Side-chain changes in a nanobody against a DUF433 protein

The site on this DUF433 domain-containing protein from Bacteroidota poses a mixed chemical problem. It consists mostly of loops, where hydrophobic side chains lie among polar groups, so a binder has to cover the greasy parts without leaving buried polar atoms short of hydrogen-bond partners. All structures and binding effects described here are computed, and none is measured.

Target sequence: MENPFLHIVSDPEILSGKPCIAGTRISVGLIMEWLGTGGTVETIAAKHPLLNAELVMEAIRYAARFAKNEIIIEVQTAA

Starting nanobody (VHH): QVQLVETGGGLVQPGGSLRLSCTASGFNLAAYAMNWVRQAPGKGLEWLSLILPFGDKISYADSVKGRFTISRDNAKNTLYLQMNSLQPDDTAVYFCARQLGYDGEVGLEGLGHWGQGTQVTVSS

Structure prediction before any mutation:
């Protein structure tokens, strides 16, 4: 209930703990890079079998909240 | 600790149906893509199906497409596999597995945290 980023997970064994879509090696940063280089929510979701539009949008919201605040946003760690 | 427990296996006649359940504990199923895998006697593992956390994007292996249906009930922390039109070649131990994503690929190598499996036997 208090975790607005249910599907973003930091696992120290995956990309040195970079925030990623849960159960993937697809970081929030990588999604932002794809968007910045011509991708869209829909093309990214269509190309990647482990993503859908809602997961891409969650990554965008995570990145946007981080950019608005100086405080590190807490996300769930991998179980 | 992460645990997955499969139930619902059993003996069924050809053409019959079974519904398998996989109950998760130690993690929130709703956060993860989930998979079904099987291992027939004397054979290797076969990936069967994937479902994303929202239930909206689903993939099946060609061998089960049209006969098996994956679903999830995130409120119950449970994954399902509805198996229809079962044939003797479907005899196997069936496992659910959480998507782990170490190499970023869909399939067996991207899976971690497996259940102990449930036996399905299709025999006349």
């Amino acid at each position: 209930m208090e975790n607005p980023f249910l599907h973003i997970v930091s696992d120290p064994e995956i990309l040195s703990g970079k925030p990623c879509i849960a159960g993937t090696r697809i970081s929030v940063g990588l999604i932002m890079e794809w968007l910045g280089t011509g991708g869209t929510v829909e093309t990214i979701a269509a190309k990647h079998p482990l993503l859908n539009a809602e997961l891409v949008m969650e990554a965008i919201r995570y990145a946007a909240r981080f950019a608005k605040n100086e405080i590190i946003i807490e996300v769930q760690t991998a179980a | 600790q992460v645990q997955l427990v499969e139930t619902g296996g059993g003996l069924v006649q050809p053409g019959g149906s079974l519904r398998l359940s996989c109950t998760a504990s130690g993690f929130n199923l709703a956060a993860y893509a989930m998979n079904w895998v099987r291992q027939a006697p004397g054979k290797g593992l076969e990936w069967l199906s994937l479902i994303l956390p929202f239930g909206d994007k689903i993939s099946y292996a060609d061998s089960v497409k049209g006969r098996f249906t994956i679903s999830r009930d995130n409120a119950k922390n449970t994954l399902y596999l509805q198996m229809n039109s079962l044939q003797p070649d479907d005899t196997a131990v069936y496992f659910c597995a959480r998507q782990l994503g170490y190499d970023g690929e869909v399939g067996l190598e991207g899976l971690g945290h497996w259940g102990q499996g449930t036996q399905v036997t299709v025999s006349s």

Numbering runs sequentially along each chain and follows no antibody scheme. Every change is in the binder, and each variant is compared with the baseline, the best design up to that point.

1. Changing glutamine 99 to glycine in CDR3 is computed to be unfavorable, and the baseline stays. The glutamine rests against target Leu50, whereas the variant cannot be placed on the target with confidence. Glycine removes the side chain and loosens the backbone, either of which could account for the loss.

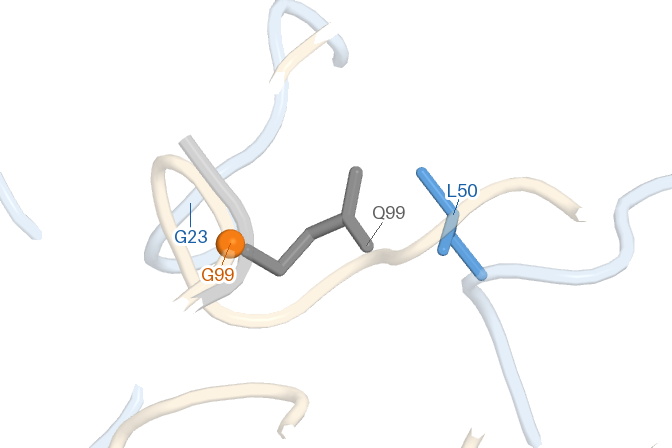
Glutamine 99 to glycine, laid onto the baseline pose near target Gly23 and Leu50, with the old side chain gray, the new residue orange and the target blue. Only one of the repeated predictions is pictured each time, with dashes for its possible hydrogen bonds; the text counts only contacts that most of the models share.

2. With leucine 50 to glycine in CDR2 and glycine 104 to arginine in CDR3, computed binding goes down sharply. In the baseline, binder Leu50 lies against target Leu50, which binder Gly104 only grazes. The variant has no reliable pose and is set aside. Lost hydrophobic contact or crowding by arginine could be responsible.

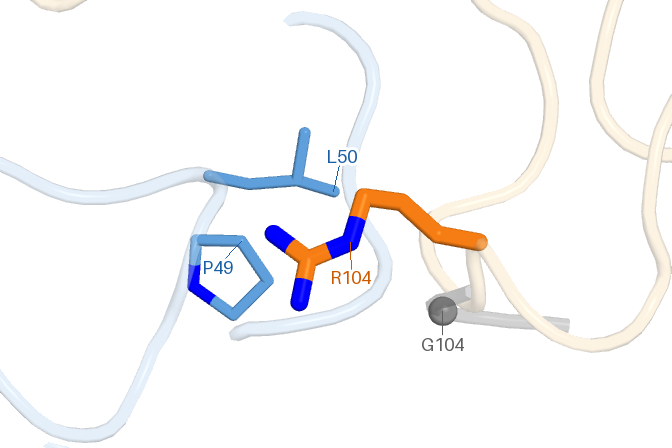
Glycine 104 to arginine, laid onto the baseline pose beside target Pro49 and Leu50.

3. The variant combining alanine 31 to isoleucine in CDR1, leucine 52 to asparagine in CDR2 and glycine 107 to aspartate in CDR3 is expected to be a stronger binder, and becomes the baseline. Position 31 still meets target Leu6, and 107 still has no steady contact. Position 52 keeps target Leu50 but gives up target Leu51 and Asn52. Elsewhere, binder Ala33 reaches target Leu50, binder Pro53 reaches target Leu55, and binder Tyr102 gains a backbone hydrogen bond with target Gly23. The loops may seat better, though this variant alone cannot say which change is responsible.

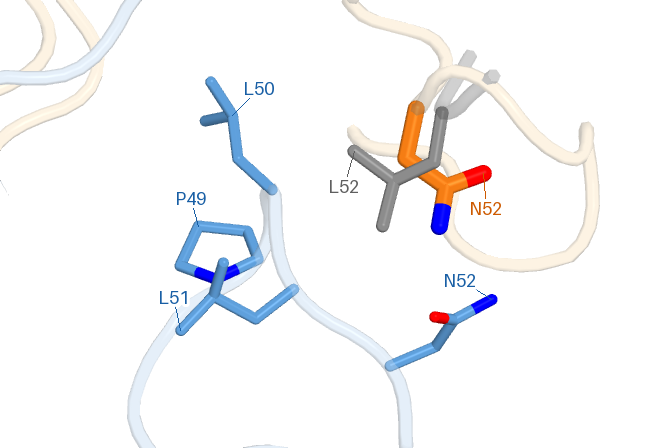
Leucine 52 to asparagine, with target Pro49, Leu50, Leu51 and Asn52.

4. Changing phenylalanine 54 to methionine in CDR2 leaves computed binding about level, so phenylalanine stays. The ring touches target His7, Glu54 and Leu55, while methionine keeps only the last two. A flexible hydrophobic chain apparently covers this patch about as well as the ring.

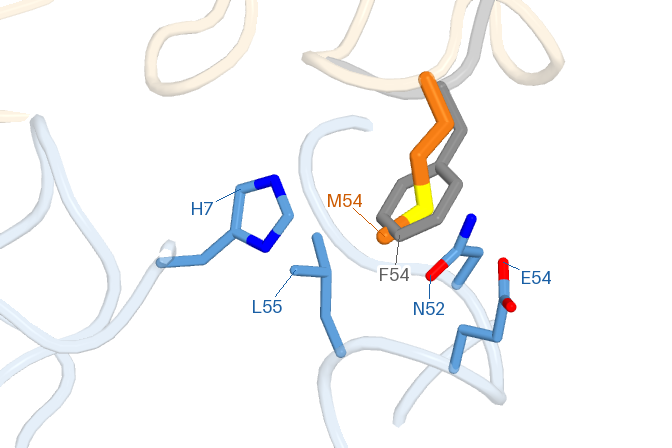
Phenylalanine 54 to methionine, with target His7, Asn52, Glu54 and Leu55.

5. The CDR2 change lysine 57 to tyrosine is far inferior by the score and is dropped. Lysine hydrogen-bonds to the backbone of target Ala45, His48 and Leu51 and lies along target Pro49. Tyrosine retains only the proline contact. Binder Ala30 also loses its hydrogen bond to target His7, binder Ile31 shifts from target Leu6 to His7, and binder Asn52 leaves target Leu50. An ammonium group can serve several carbonyls at a helix end, which a single hydroxyl probably cannot match.

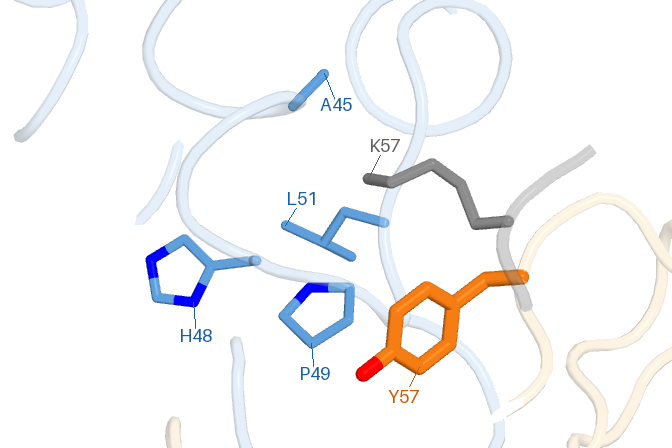
Lysine 57 to tyrosine, with target Ala45, His48, Pro49 and Leu51.

6. Changing isoleucine 31 to leucine in CDR1 is computed to be strongly unfavorable, so isoleucine remains. It sits against target Leu6, while the leucine variant yields no dependable pose. Branching may matter, but alanine also reaches that target residue in the starting design, and the contacts do not explain so large a loss.

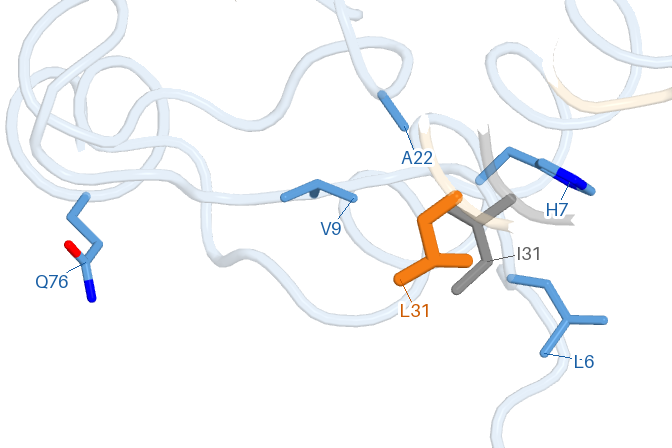
Isoleucine 31 to leucine, with target Leu6, His7, Val9 and Ala22.

7. With proline 53 to serine and phenylalanine 54 to tyrosine, both in CDR2, computed binding goes up, and the pair is carried forward. Serine only brushes target His7 and Leu55, where proline packs more closely. Tyrosine keeps the ring's contacts with target His7, Glu54 and Leu55 and adds target Asn52. Its hydroxyl may suit this partly polar patch, or serine may let the loop adjust; the two effects are not separated.

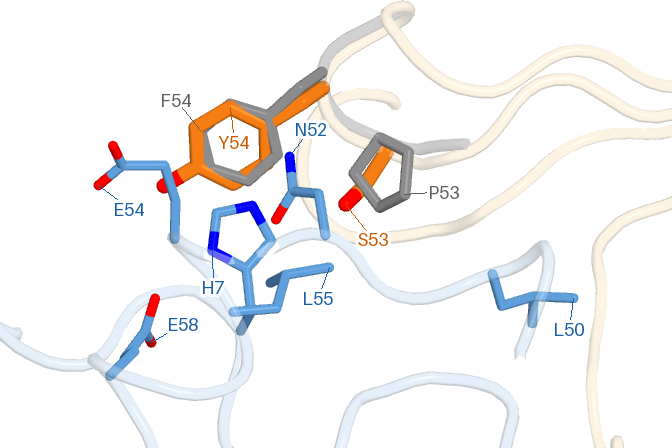
Proline 53 to serine and phenylalanine 54 to tyrosine, with target His7, Asn52, Glu54 and Leu55.

8. Together, tyrosine 32 to phenylalanine in CDR1, aspartate 56 to lysine in CDR2 and glutamine 99 to methionine in CDR3 give what is expected to be a much weaker binder. In the baseline, which stays, Tyr32 covers target Ala22 and Gly23, Asp56 hydrogen-bonds to target Asn52, and Gln99 meets target Gly23 and Leu50. No trustworthy arrangement emerges for the variant. Each change removes or alters a polar group, so disrupted hydrogen bonding is a plausible cause.

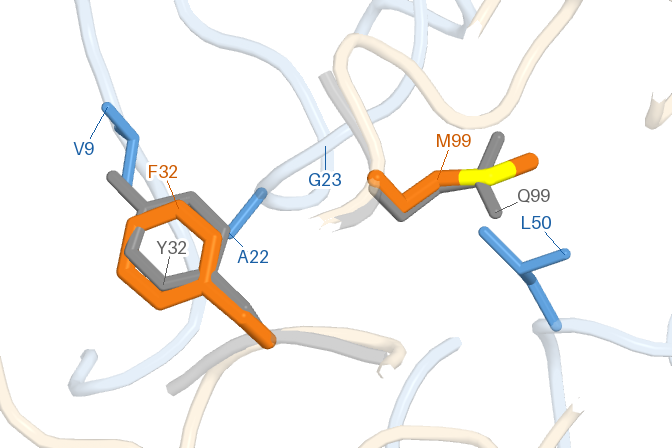
Tyrosine 32 to phenylalanine and glutamine 99 to methionine, laid onto the baseline pose near target Val9, Ala22, Gly23 and Leu50.

9. The set of tyrosine 32 to histidine, tyrosine 54 to threonine and tyrosine 102 to valine, one in each CDR, is markedly inferior by the score and is not kept. Its placement is uncertain. In the baseline, Tyr102 forms backbone hydrogen bonds with target Gly23 and Arg25, hydrogen-bonds to target His48, and nestles among target Thr24, Ile26, His48, Pro49 and Leu50. Valine is unlikely to span that space, but the other two changes also disturb contacting rings and may share the blame.

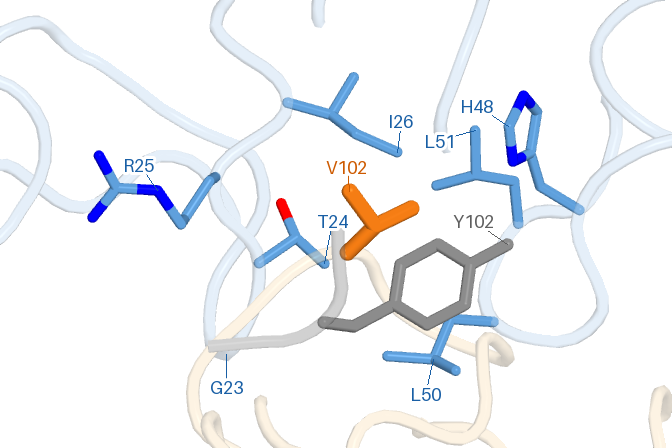
Tyrosine 102 to valine, laid onto the baseline pose near target Gly23, Arg25, Ile26, His48 and Leu50.

10. Changing leucine 100 to serine in CDR3 is computed to be favorable, and serine joins the baseline. Both residues make only glancing contact with target Ile14, Gly23 and Thr24, so the contacts do not explain the gain. A small polar residue may simply suit a spot where leucine finds little to bury itself against.

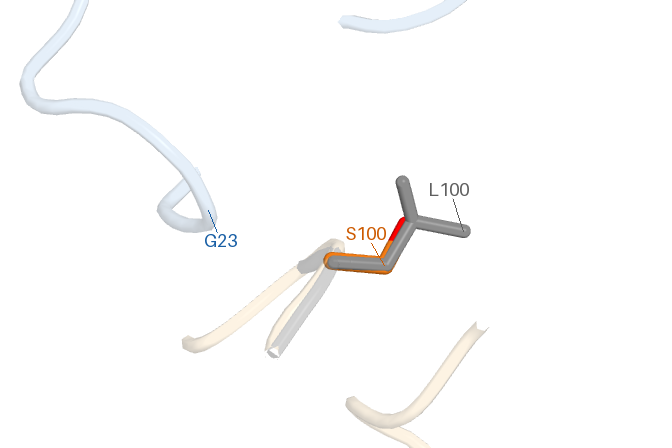
Leucine 100 to serine, with target Gly23.

11. When tyrosine 32 to aspartate and alanine 33 to isoleucine in CDR1 accompany serine 53 to asparagine in CDR2, computed binding goes down steeply, and the baseline holds. There, Tyr32 lies over target Ala22 and Gly23, Ala33 abuts target Leu50, and Ser53 skims target His7 and Leu55. The variant has no convincing pose. A charge in place of the ring, or extra bulk at 33, could prevent a close approach.

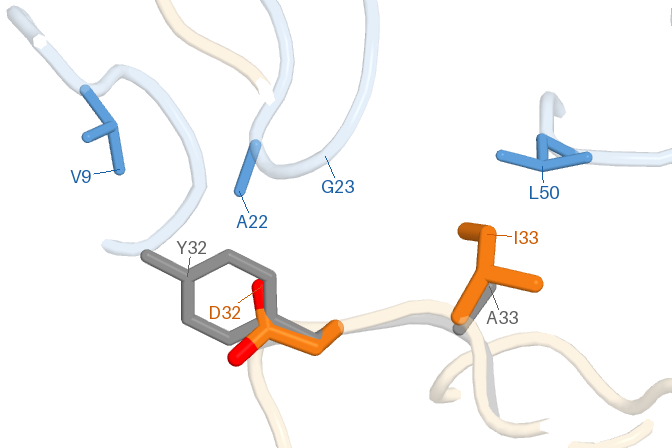
Tyrosine 32 to aspartate and alanine 33 to isoleucine, laid onto the baseline pose near target Ala22, Gly23 and Leu50.

12. The variant with asparagine 52 to leucine in CDR2 is expected to be a weaker binder, so asparagine is kept. Leucine touches more of the target, adding its Asn52 and Leu55 to Leu50. However, binder Ala33 loses target Leu50, binder Tyr54 loses target Asn52, and binder Tyr102 loses its backbone bond with target Gly23. This partly mirrors variant 3 and suggests that asparagine helps by letting other residues settle onto the target.

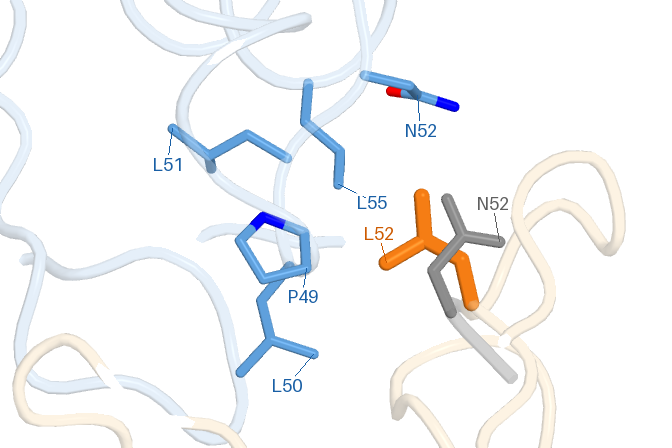
Asparagine 52 to leucine, with target Pro49, Leu50, Leu51, Asn52 and Leu55.

13. Combining tyrosine 54 to threonine in CDR2 with glutamine 99 to tyrosine and glycine 101 to glutamine in CDR3 is computed to be highly unfavorable, and none is retained. Baseline Gln99 and Gly101 both meet target Gly23, the glycine through a backbone hydrogen bond. The variant's pose is unreliable. Larger residues may crowd this close approach, while threonine probably covers less of the patch around target Leu55.

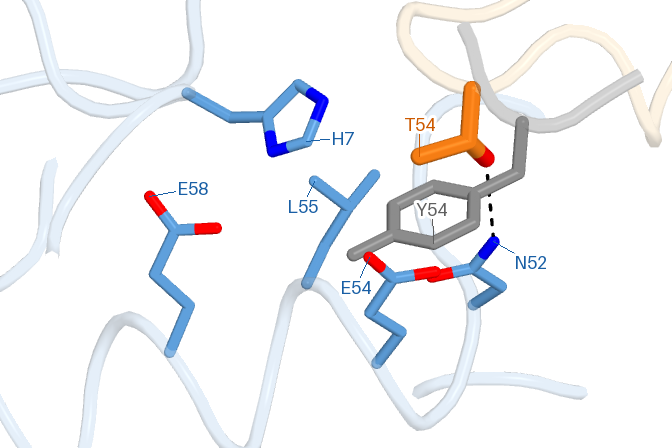
Tyrosine 54 to threonine, with target His7, Asn52, Glu54, Leu55 and Glu58.

14. A variant carrying alanine 33 to tyrosine in CDR1, with serine 100 to threonine and tyrosine 102 to threonine in CDR3, is far inferior by the score and is discarded. It cannot be positioned with confidence. Baseline Ala33 and Tyr102 both touch target Leu50, while Ser100 is peripheral. Overfilling one side of that leucine and emptying another could explain the result.

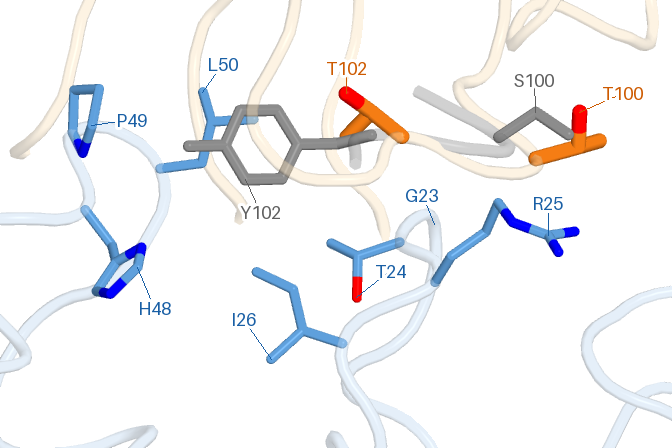
Serine 100 to threonine and tyrosine 102 to threonine, with target Gly23, Thr24, Arg25, His48 and Leu50.

15. With isoleucine 31 to tyrosine, serine 53 to asparagine and tyrosine 102 to tryptophan, one per CDR, computed binding goes down a long way, leaving the baseline in place. Its Ile31 now only grazes target Leu6, His7, Val9 and Ala22, and its Ser53 is also lightly engaged. The variant gives no credible pose. Tryptophan may fit poorly between the target's Ile26 and His48, although variant 6 shows that a change at 31 alone can be as damaging.

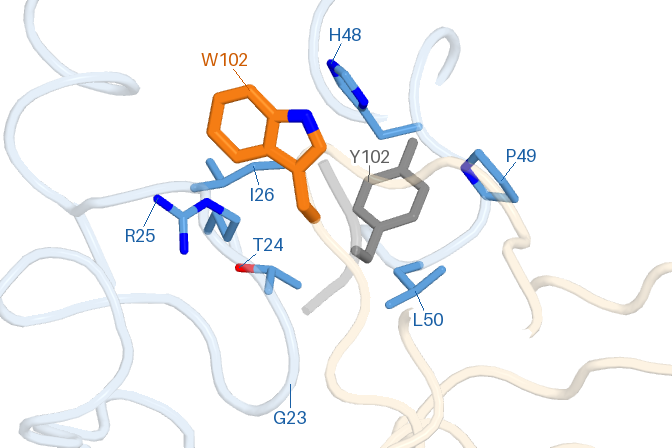
Tyrosine 102 to tryptophan, laid onto the baseline pose near target Gly23, Arg25, Ile26, His48 and Leu50.

16. Changing isoleucine 31 to alanine, tyrosine 54 to glycine and serine 100 to lysine, again one per CDR, is expected to give a much weaker binder, and the baseline stands. Alanine contacts target Leu6, and lysine gains a salt bridge with target Glu13 and a backbone hydrogen bond with target Gly23. Glycine, however, keeps none of the tyrosine's contacts. Losing that ring plausibly outweighs the new polar bonds, though the changes are not tested apart.

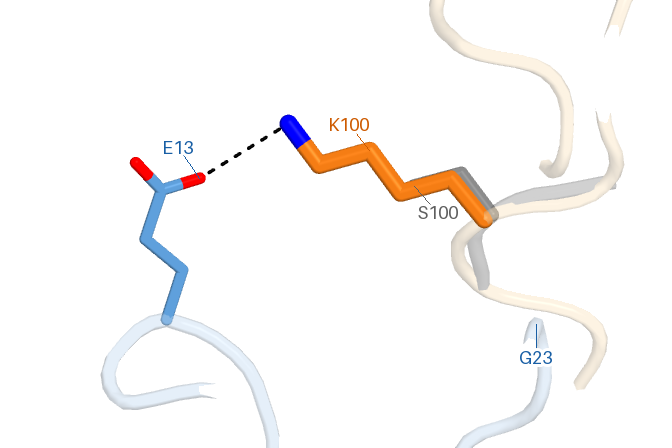
Serine 100 to lysine, with target Glu13 and Gly23.

The best design is variant 10, which is far superior to the start by the score and has a predicted interface of moderate confidence. It differs from the start by carrying Ile31, Asn52, Ser53, Tyr54, Ser100 and Asp107.

Final sequence: QVQLVETGGGLVQPGGSLRLSCTASGFNLAIYAMNWVRQAPGKGLEWLSLINSYGDKISYADSVKGRFTISRDNAKNTLYLQMNSLQPDDTAVYFCARQSGYDGEVDLEGLGHWGQGTQVTVSS

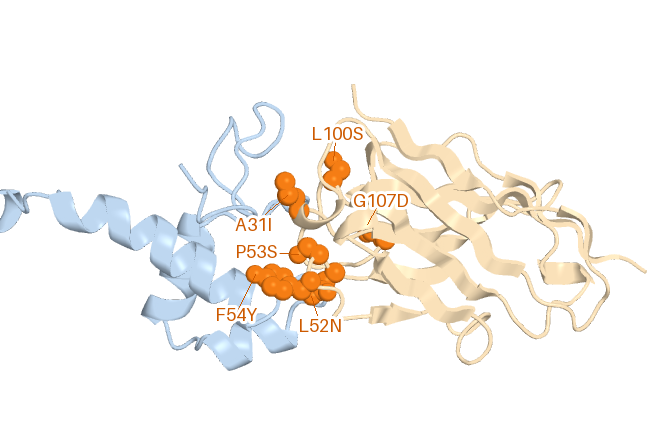
The final complex, with the target pale blue, the binder pale orange and the side chains that differ from the start as orange spheres.

The predictions favor a binder that surrounds target Leu50 while hydrogen-bonding to the target's backbone. Binder Ala33, Leu50, Asn52, Gln99 and Tyr102 enclose that leucine, with asparagine preferred to leucine at 52 and glutamine to glycine at 99. Binder Lys57 supplies an ammonium group to the backbone of target Ala45, His48 and Leu51, while binder Gly101 and Tyr102 pair with the target loop around Gly23. Binder position 54 appears to need a sizable side chain over target Glu54 and Leu55: methionine about matches phenylalanine, and tyrosine alongside Ser53 does best. Isoleucine is favored over leucine at binder position 31, and serine over leucine at 100.

The predictions argue against trading binder Lys57 for tyrosine. They also disfavor shrinking binder positions 50 or 54, enlarging 33 or 101, and replacing Tyr32, Asp56 or Tyr102, although that evidence comes only from combined changes. Extra contacts at one position are not favored when they unseat the rest of the interface.